# A minibinder against a Fis family transcriptional regulator

The binder covered a mixed surface on a Fis family transcriptional regulator from Gammaproteobacteria: an exposed strand edge, a neighboring helix bearing hydrophobic and charged side chains, and a second helical patch with aromatic residues. All structures and outcomes here were computed, so the effects on binding are predictions, not measurements.

Target: MKKSDKKIEKTLREALTAVCDEALGTIKGFVWLTHLVNFDVFPQSLKIVCVFETDDEQKQALDAQQDVFLYDHIQAKLSAVNIKIKNIRSHVFFDSEETCQRLHGGKWEERFKRLSTLH

Starting binder, 69 residues: MIKINIEEYGNIFKGKDGSYKLATPSGKLFELKYVKEGEQPFYRIMSKERLEKVIEDLKDDPDYELIIN

Here is the predicted structure of the unmutated complex.
Amino acid sequence: MKKSDKKIEKTLREALTAVCDEALGTIKGFVWLTHLVNFDVFPQSLKIVCVFETDDEQKQALDAQQDVFLYDHIQAKLSAVNIKIKNIRSHVFFDSEETCQRLHGGKWEERFKRLSTLH
Amino acid sequence: MIKINIEEYGNIFKGKDGSYKLATPSGKLFELKYVKEGEQPFYRIMSKERLEKVIEDLKDDPDYELIIN
């Protein structure tokens, strides 16, 4: 991992932690987030996964357009650190603990390996 | 074996070196770094309450080692 990649990784973690804090205070059922990235294809490869506790809470949040809150806040925090995303909606994904439990026995490292290979 | 390094994330302010620390109105946040040999690490960012559930679920699982910093 290159020195510049380590700096970008730290910058991503700090920016997305701020988004996580805002989402925890605003979106019912939101529980955590992560990012997946291949630094050889950055920022195009950046994926941000926003995780809800239940499928129902995920559905309710999307029905209430709280995905727009996440898009706007993620774009704002990334822009503030000069990470420019052309189409933020293509970089933000929604998931749940219930789905991961059902499909991967709750093993997020297994689920994220599948997500990294999907386009 | 997956090592999970757990670190508390503190208040945000700009330090002398230009770094930031997060002041969180939702309370303390925690970063879990998942490390497995031969694989790229990833990070989960969550509340204390979610962290406690993750620890309870994984503490007796031989596939994981929890390292609290």
């Amino acid at each position: 991992m290159k020195k510049s990649d380590k700096k970008i990784e730290k910058t991503l973690r700090e920016a997305l932690t701020a988004v996580c804090d805002e989402a925890l205070g605003t979106i019912k059922g939101f529980v955590w987030l992560t990012h997946l990235v291949n630094f050889d294809v950055f920022p195009q490869s950046l994926k941000i996964v926003c995780v809800f506790e239940t499928d129902d809470e995920q559905k309710q949040a999307l029905d209430a357009q709280q995905d727009v809150f996440l898009y706007d806040h993620i774009q704002a925090k990334l822009s503030a650190v000069n990470i420019k995303i052309k189409n933020i909606r293509s970089h933000v994904f929604f998931d749940s603990e219930e789905t991961c439990q059902r499909l991967h026995g709750g093993k997020w490292e297994e689920r994220f390996k599948r997500l990294s290979t999907l386009h | 074996m997956i090592k999970i390094n757990i670190e508390e994330y503190g208040n945000i302010f700009k330090g002398k070196d230009g770094s930031y620390k997060l002041a969180t109105p939702s309370g303390k946040l925690f970063e879990l770094k998942y490390v497995k040999e031969g694989e790229q690490p990833f990070y989960r960012i969550m509340s204390k309450e979610r962290l406690e559930k993750v620890i309870e679920d994984l503490k007796d699982d031989p596939d994981y080692e929890l390292i609290i910093n």

The binder's fourth strand paired with the target's edge, with backbone hydrogen bonds from binder I45 to target L33 and from binder Y43 to target T34. Each variant was made from, and compared with, the best design so far. All mutations are in the binder.

## T24→K

T24, on the second strand, only grazed target D21. Lysine left the prediction essentially unchanged and was not kept. It found no lasting partner, and binder P25 and the S26 backbone lost their contacts with target D21.

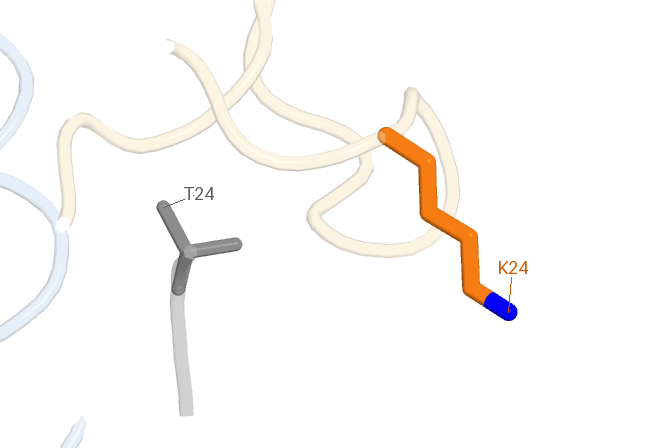
T24→K with the old binder laid onto the new pose, old side chain gray and new orange; target residues, blue in the close-ups, are too distant to be drawn here. In every panel, a dashed line is a polar contact in that particular model; the text follows the consensus of the predictions, so the two can differ.

## Y34→H

Y34, on the third strand, made only marginal contact with target E109. Histidine was predicted to stabilize the complex and was carried forward. It packed against E109 and hydrogen-bonded to it, perhaps because the shorter polar ring suited the carboxylate. Binder K21 also gained a salt bridge to E109, and binder S26 and L29 reached target T17, so the benefit may have come from a broader adjustment.

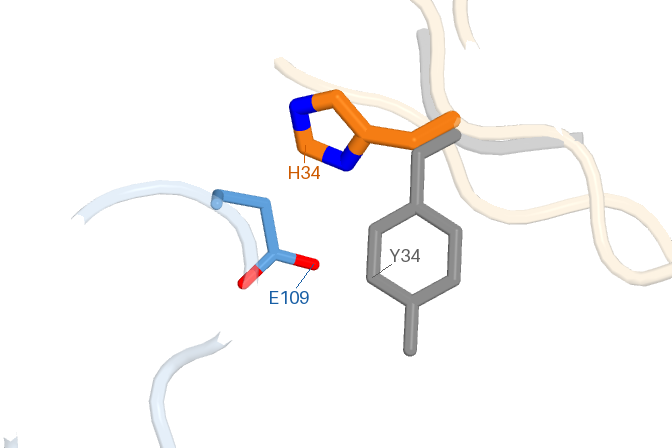
Y34→H beside target E109.

## E39→Q/F42→R

Loop residue E39 formed a salt bridge with target K113, while F42, on the fourth strand, lay against target E109 and F112. The double mutation came out behind in the prediction and was dropped. Q39 had no steady contact, R42 retained only F112, and binder K21 lost its bridge to E109. Losing either the charge pair or the aromatic packing could have been responsible.

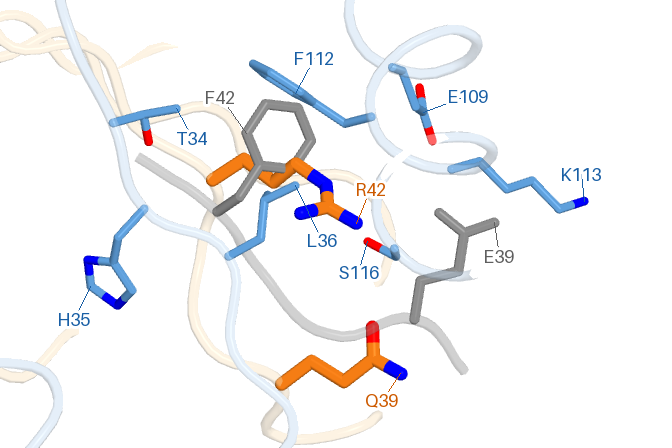
E39→Q/F42→R near target L36, E109, F112 and K113.

## T24→R

T24 now had no steady contact with the target. With arginine there, the variant came out ahead in the prediction and became the best design so far. R24 packed against target R13 despite their like charges, as flat guanidinium groups sometimes do. Binder R44 regained a salt bridge to target E97, while binder H34 lost its hydrogen bond. Stacking might explain why arginine helped where lysine had not, although lysine was tried in a different background.

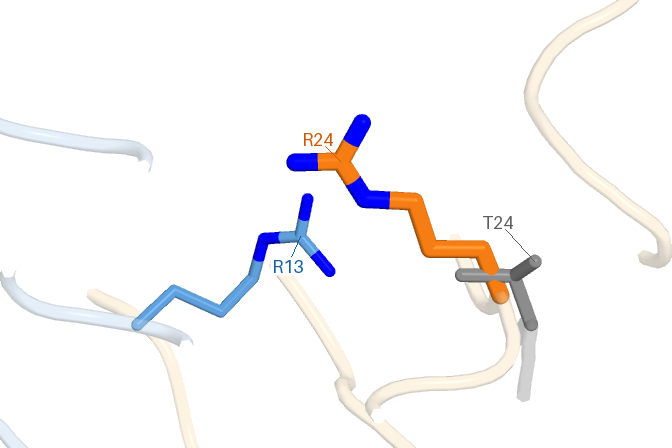
T24→R beside target R13.

## S26→L/I68→K

S26, on the second strand, touched target R13 and hydrogen-bonded to target T17; I68, on the fifth, had no lasting target contact. Together the mutations were predicted to stabilize the complex, and both were kept. L26 packed against R13 and T17, K68 made no steady contact, and binder D61 and D63 gained salt bridges to target K107. Leucine may have covered the helix better, but neither mutation was tested alone.

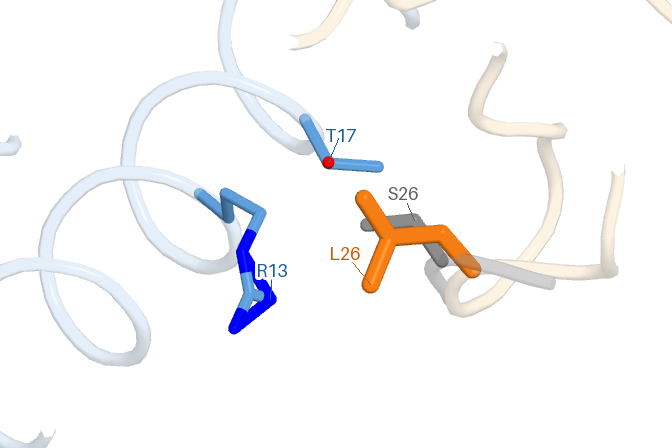
S26→L beside target R13 and T17.

## H34→Y

H34 rested against target E109, by now without a hydrogen bond. Restoring tyrosine made no appreciable difference to the prediction, and histidine stayed. Tyrosine packed on E109 as well, suggesting that histidine's earlier advantage depended on its surroundings.

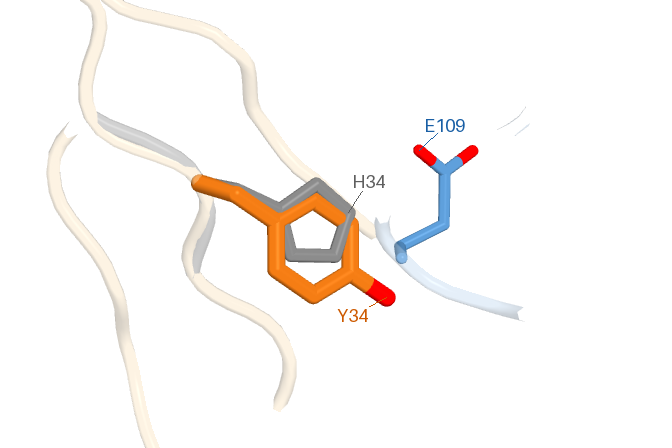
H34→Y beside target E109.

## L29→T

L29, on the third strand, lay across target T17, C20, D21 and L24. Threonine was predicted to destabilize the complex and was discarded. It kept T17 and D21 but no longer reached C20 or L24, and binder K28 lost its salt bridge to D21. The shorter, more polar side chain probably left this hydrophobic patch underfilled.

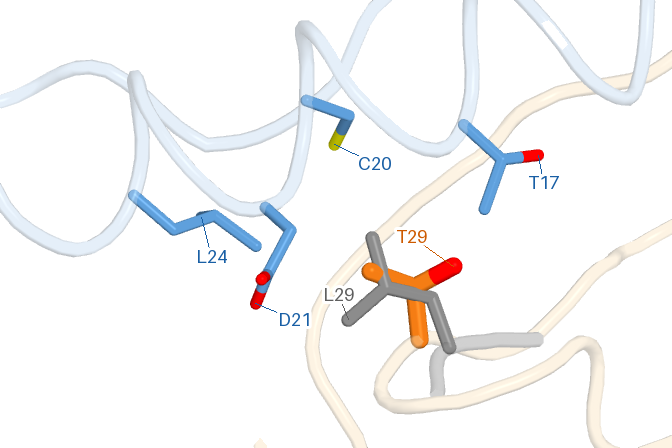
L29→T against target T17, C20, D21 and L24.

## F42→W

F42 packed against target L36, E109 and F112. Tryptophan came out level in the prediction and was not adopted. It preserved those contacts and added target W108, so the site apparently had room for a larger ring without rewarding it.

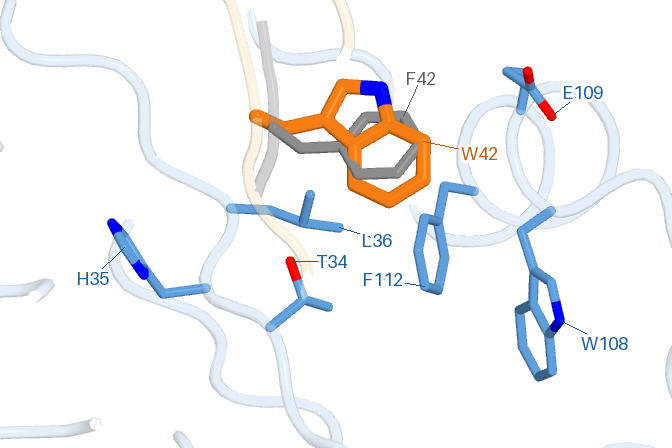
F42→W among target L36, W108, E109 and F112.

## M46→F

M46, on the fourth strand, rested on target W32. The phenylalanine variant fell behind in the prediction, so methionine remained. F46 still touched W32, but binder R44 lost its bridge to target E97 and binder F42 lost contact with target L36. A rigid ring may have disturbed the strand's fit where flexible methionine could adapt.

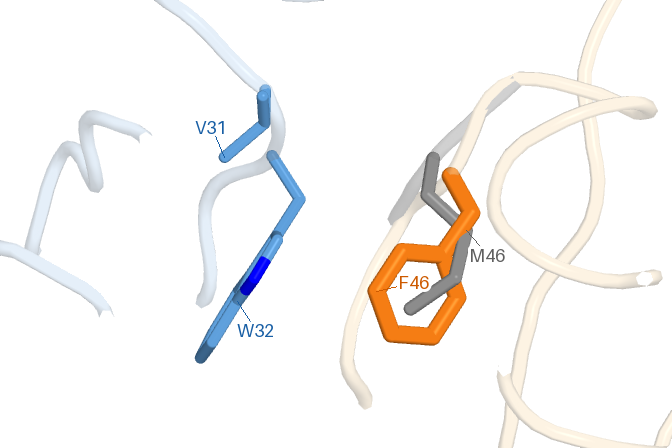
M46→F beside target V31 and W32.

## L29→Y

L29 covered the helical patch of target T17, C20, D21 and L24. Tyrosine was predicted to destabilize the complex severely and was rejected. It gained a hydrogen bond to D21 but lost C20, and binder L26 came away from target R13. Like threonine, it failed to contact C20, suggesting that leucine's fit mattered more than extra bulk or a polar bond.

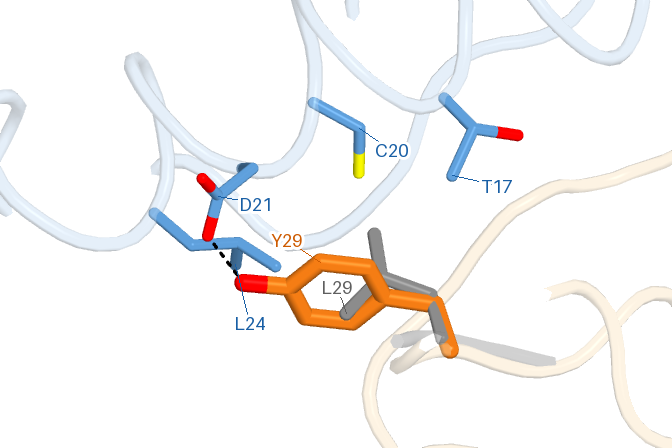
L29→Y against target T17, C20, D21 and L24.

## R44→V

R44, on the fourth strand, packed against target W32 and formed a salt bridge with target E97. Valine came out behind in the prediction and was not kept. It still touched W32 but could not pair with E97, a likely source of the penalty. The contact between binder F42 and target L36 and the bridge from binder D61 to target K107 also disappeared.

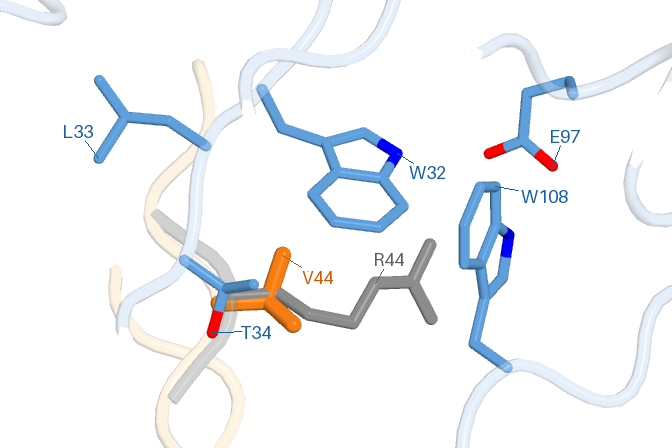
R44→V near target W32, E97 and W108.

## F42→Y

F42 sat against target L36, E109 and F112. The prediction barely moved with tyrosine, and phenylalanine stayed. Y42 kept L36 and F112 and hydrogen-bonded to the E109 backbone, while binder R50 lost its contacts with target E97. As with tryptophan, another aromatic ring seemed to serve equally well.

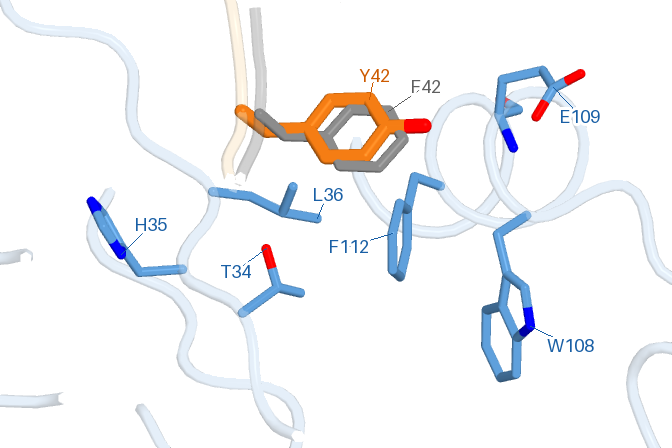
F42→Y among target L36, W108, E109 and F112.

## R50→I

R50, in the binder's helix, packed on target V31 and E97 and formed salt bridges with target E53 and E97. Isoleucine was predicted to leave stability about the same and was not carried forward. It retained only V31. The lost charge pairs may have been worth little because water competes for exposed charges.

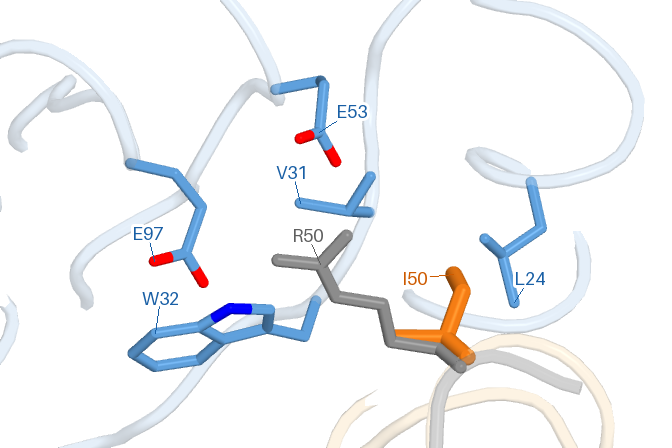
R50→I near target V31, W32, E53 and E97.

## L26→N

L26 lay against target R13 and T17. Asparagine came out roughly even in the prediction, so leucine remained. N26 gave up R13 but packed on T17 and hydrogen-bonded to it, much as the original serine had bonded there. The position evidently tolerated polarity, which weakened the case for crediting the earlier gain to leucine's hydrophobicity.

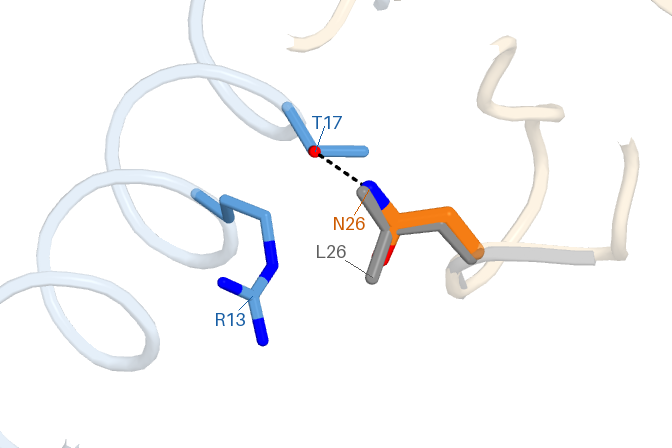
L26→N beside target R13 and T17.

## Q40→K

Loop residue Q40 only brushed target V37 and F39. Lysine had no clear predicted effect and was not retained. It skimmed target V37 and N38, consistent with a peripheral position that contributed little.

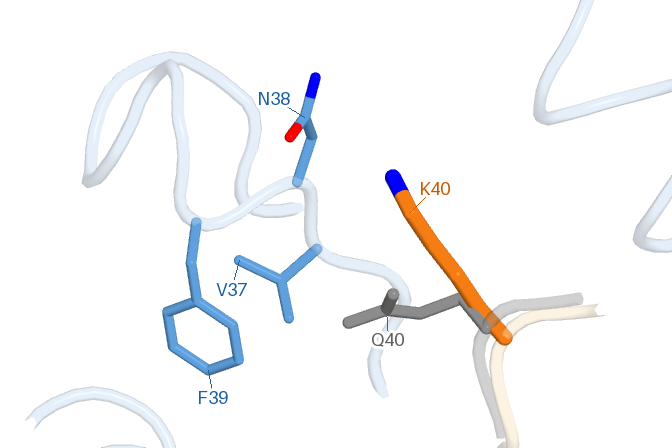
Q40→K near target V37, N38 and F39.

## L29→A/E31→D

L29 covered target T17, C20, D21 and L24, and E31, on the same strand, formed a salt bridge with target R13. This variant came out far behind in the prediction and was discarded. Its placement on the target was too uncertain to assign contacts. Shortening both side chains plausibly weakened the grip on the helix. The other L29 variants made alanine a suspect, but the aspartate's share could not be separated.

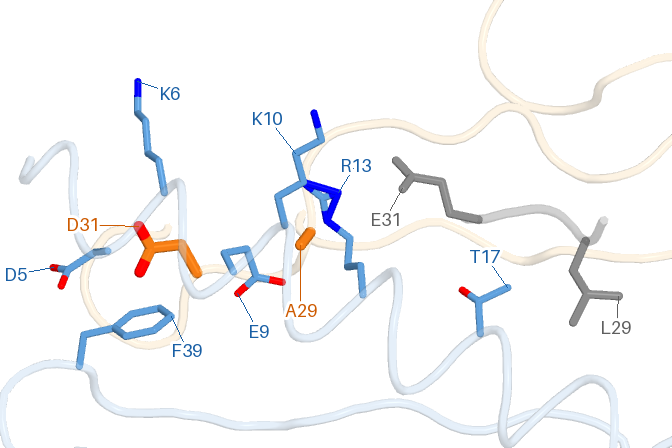
L29→A/E31→D laid onto the earlier design's pose, near target E9, K10, R13 and T17.

## D61→N

Loop residue D61 formed a salt bridge with target K107. Asparagine was predicted neither to stabilize nor to destabilize the complex appreciably, and aspartate stayed. N61 had no steady contact, and binder D63 also let go of K107, suggesting that these bridges were dispensable.

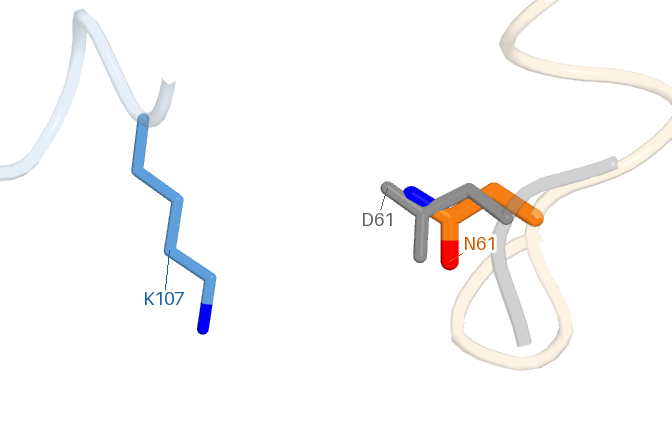
D61→N near target K107.

## Y43→F

Y43 packed against target E9 and R13, with its backbone hydrogen-bonded to target T34. Phenylalanine finished about level in the prediction and was not adopted. It preserved all these contacts, so the hydroxyl appeared unnecessary.

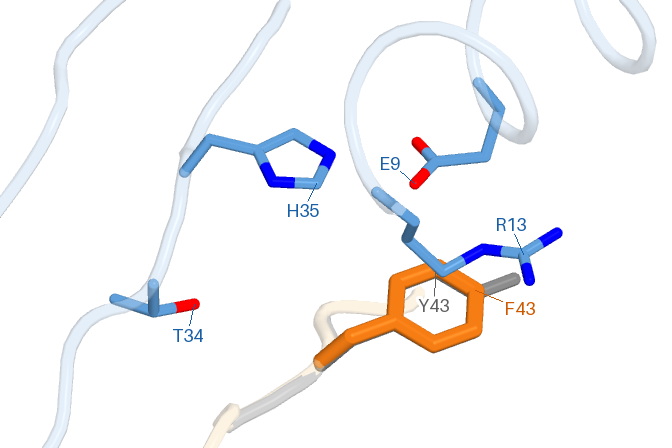
Y43→F near target E9, R13, T34 and H35.

## The final design

The best design overall carried T24→R/S26→L/Y34→H/I68→K. It came out far ahead of the starting binder in the prediction, with a confidently modelled interface.

Final binder: MIKINIEEYGNIFKGKDGSYKLARPLGKLFELKHVKEGEQPFYRIMSKERLEKVIEDLKDDPDYELIKN

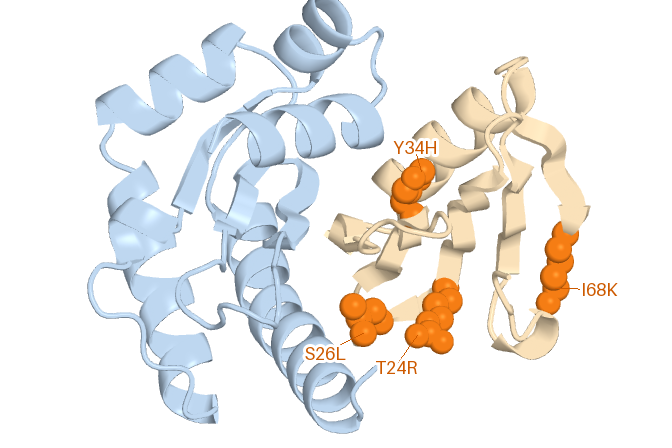
The final complex, target pale blue and binder pale orange, with side chains that differ from the start shown as orange spheres.

## What this target wants from a binder

The predictions favored a strand paired with target L33 and T34, supported by well-fitted side chains. Binder I45 provided backbone pairing and packed on target L16, T17, C20 and L33, though it was never varied. Leucine at binder position 29 was the clearest preference, covering the target helix around C20 and L24. Along the paired strand, the predictions favored arginine at 44 for target W32 and E97, and flexible methionine at 46 against W32. Any of the aromatic rings tried served at 42, beside target F112, and at 43, beside target E9 and R13.

Around this core, arginine at binder position 24 was favored next to target R13. Histidine at 34 helped initially but was later interchangeable with tyrosine. Binder positions 26, 40, 50 and 61 tolerated the alternatives tried, even when salt bridges were lost.

The predictions argued against smaller or bulkier polar residues at binder position 29, valine at 44 and phenylalanine at 46. They also disfavored E39→Q/F42→R and especially L29→A/E31→D, so the cautious choice is to keep binder E39 and E31, which paired with target K113 and R13.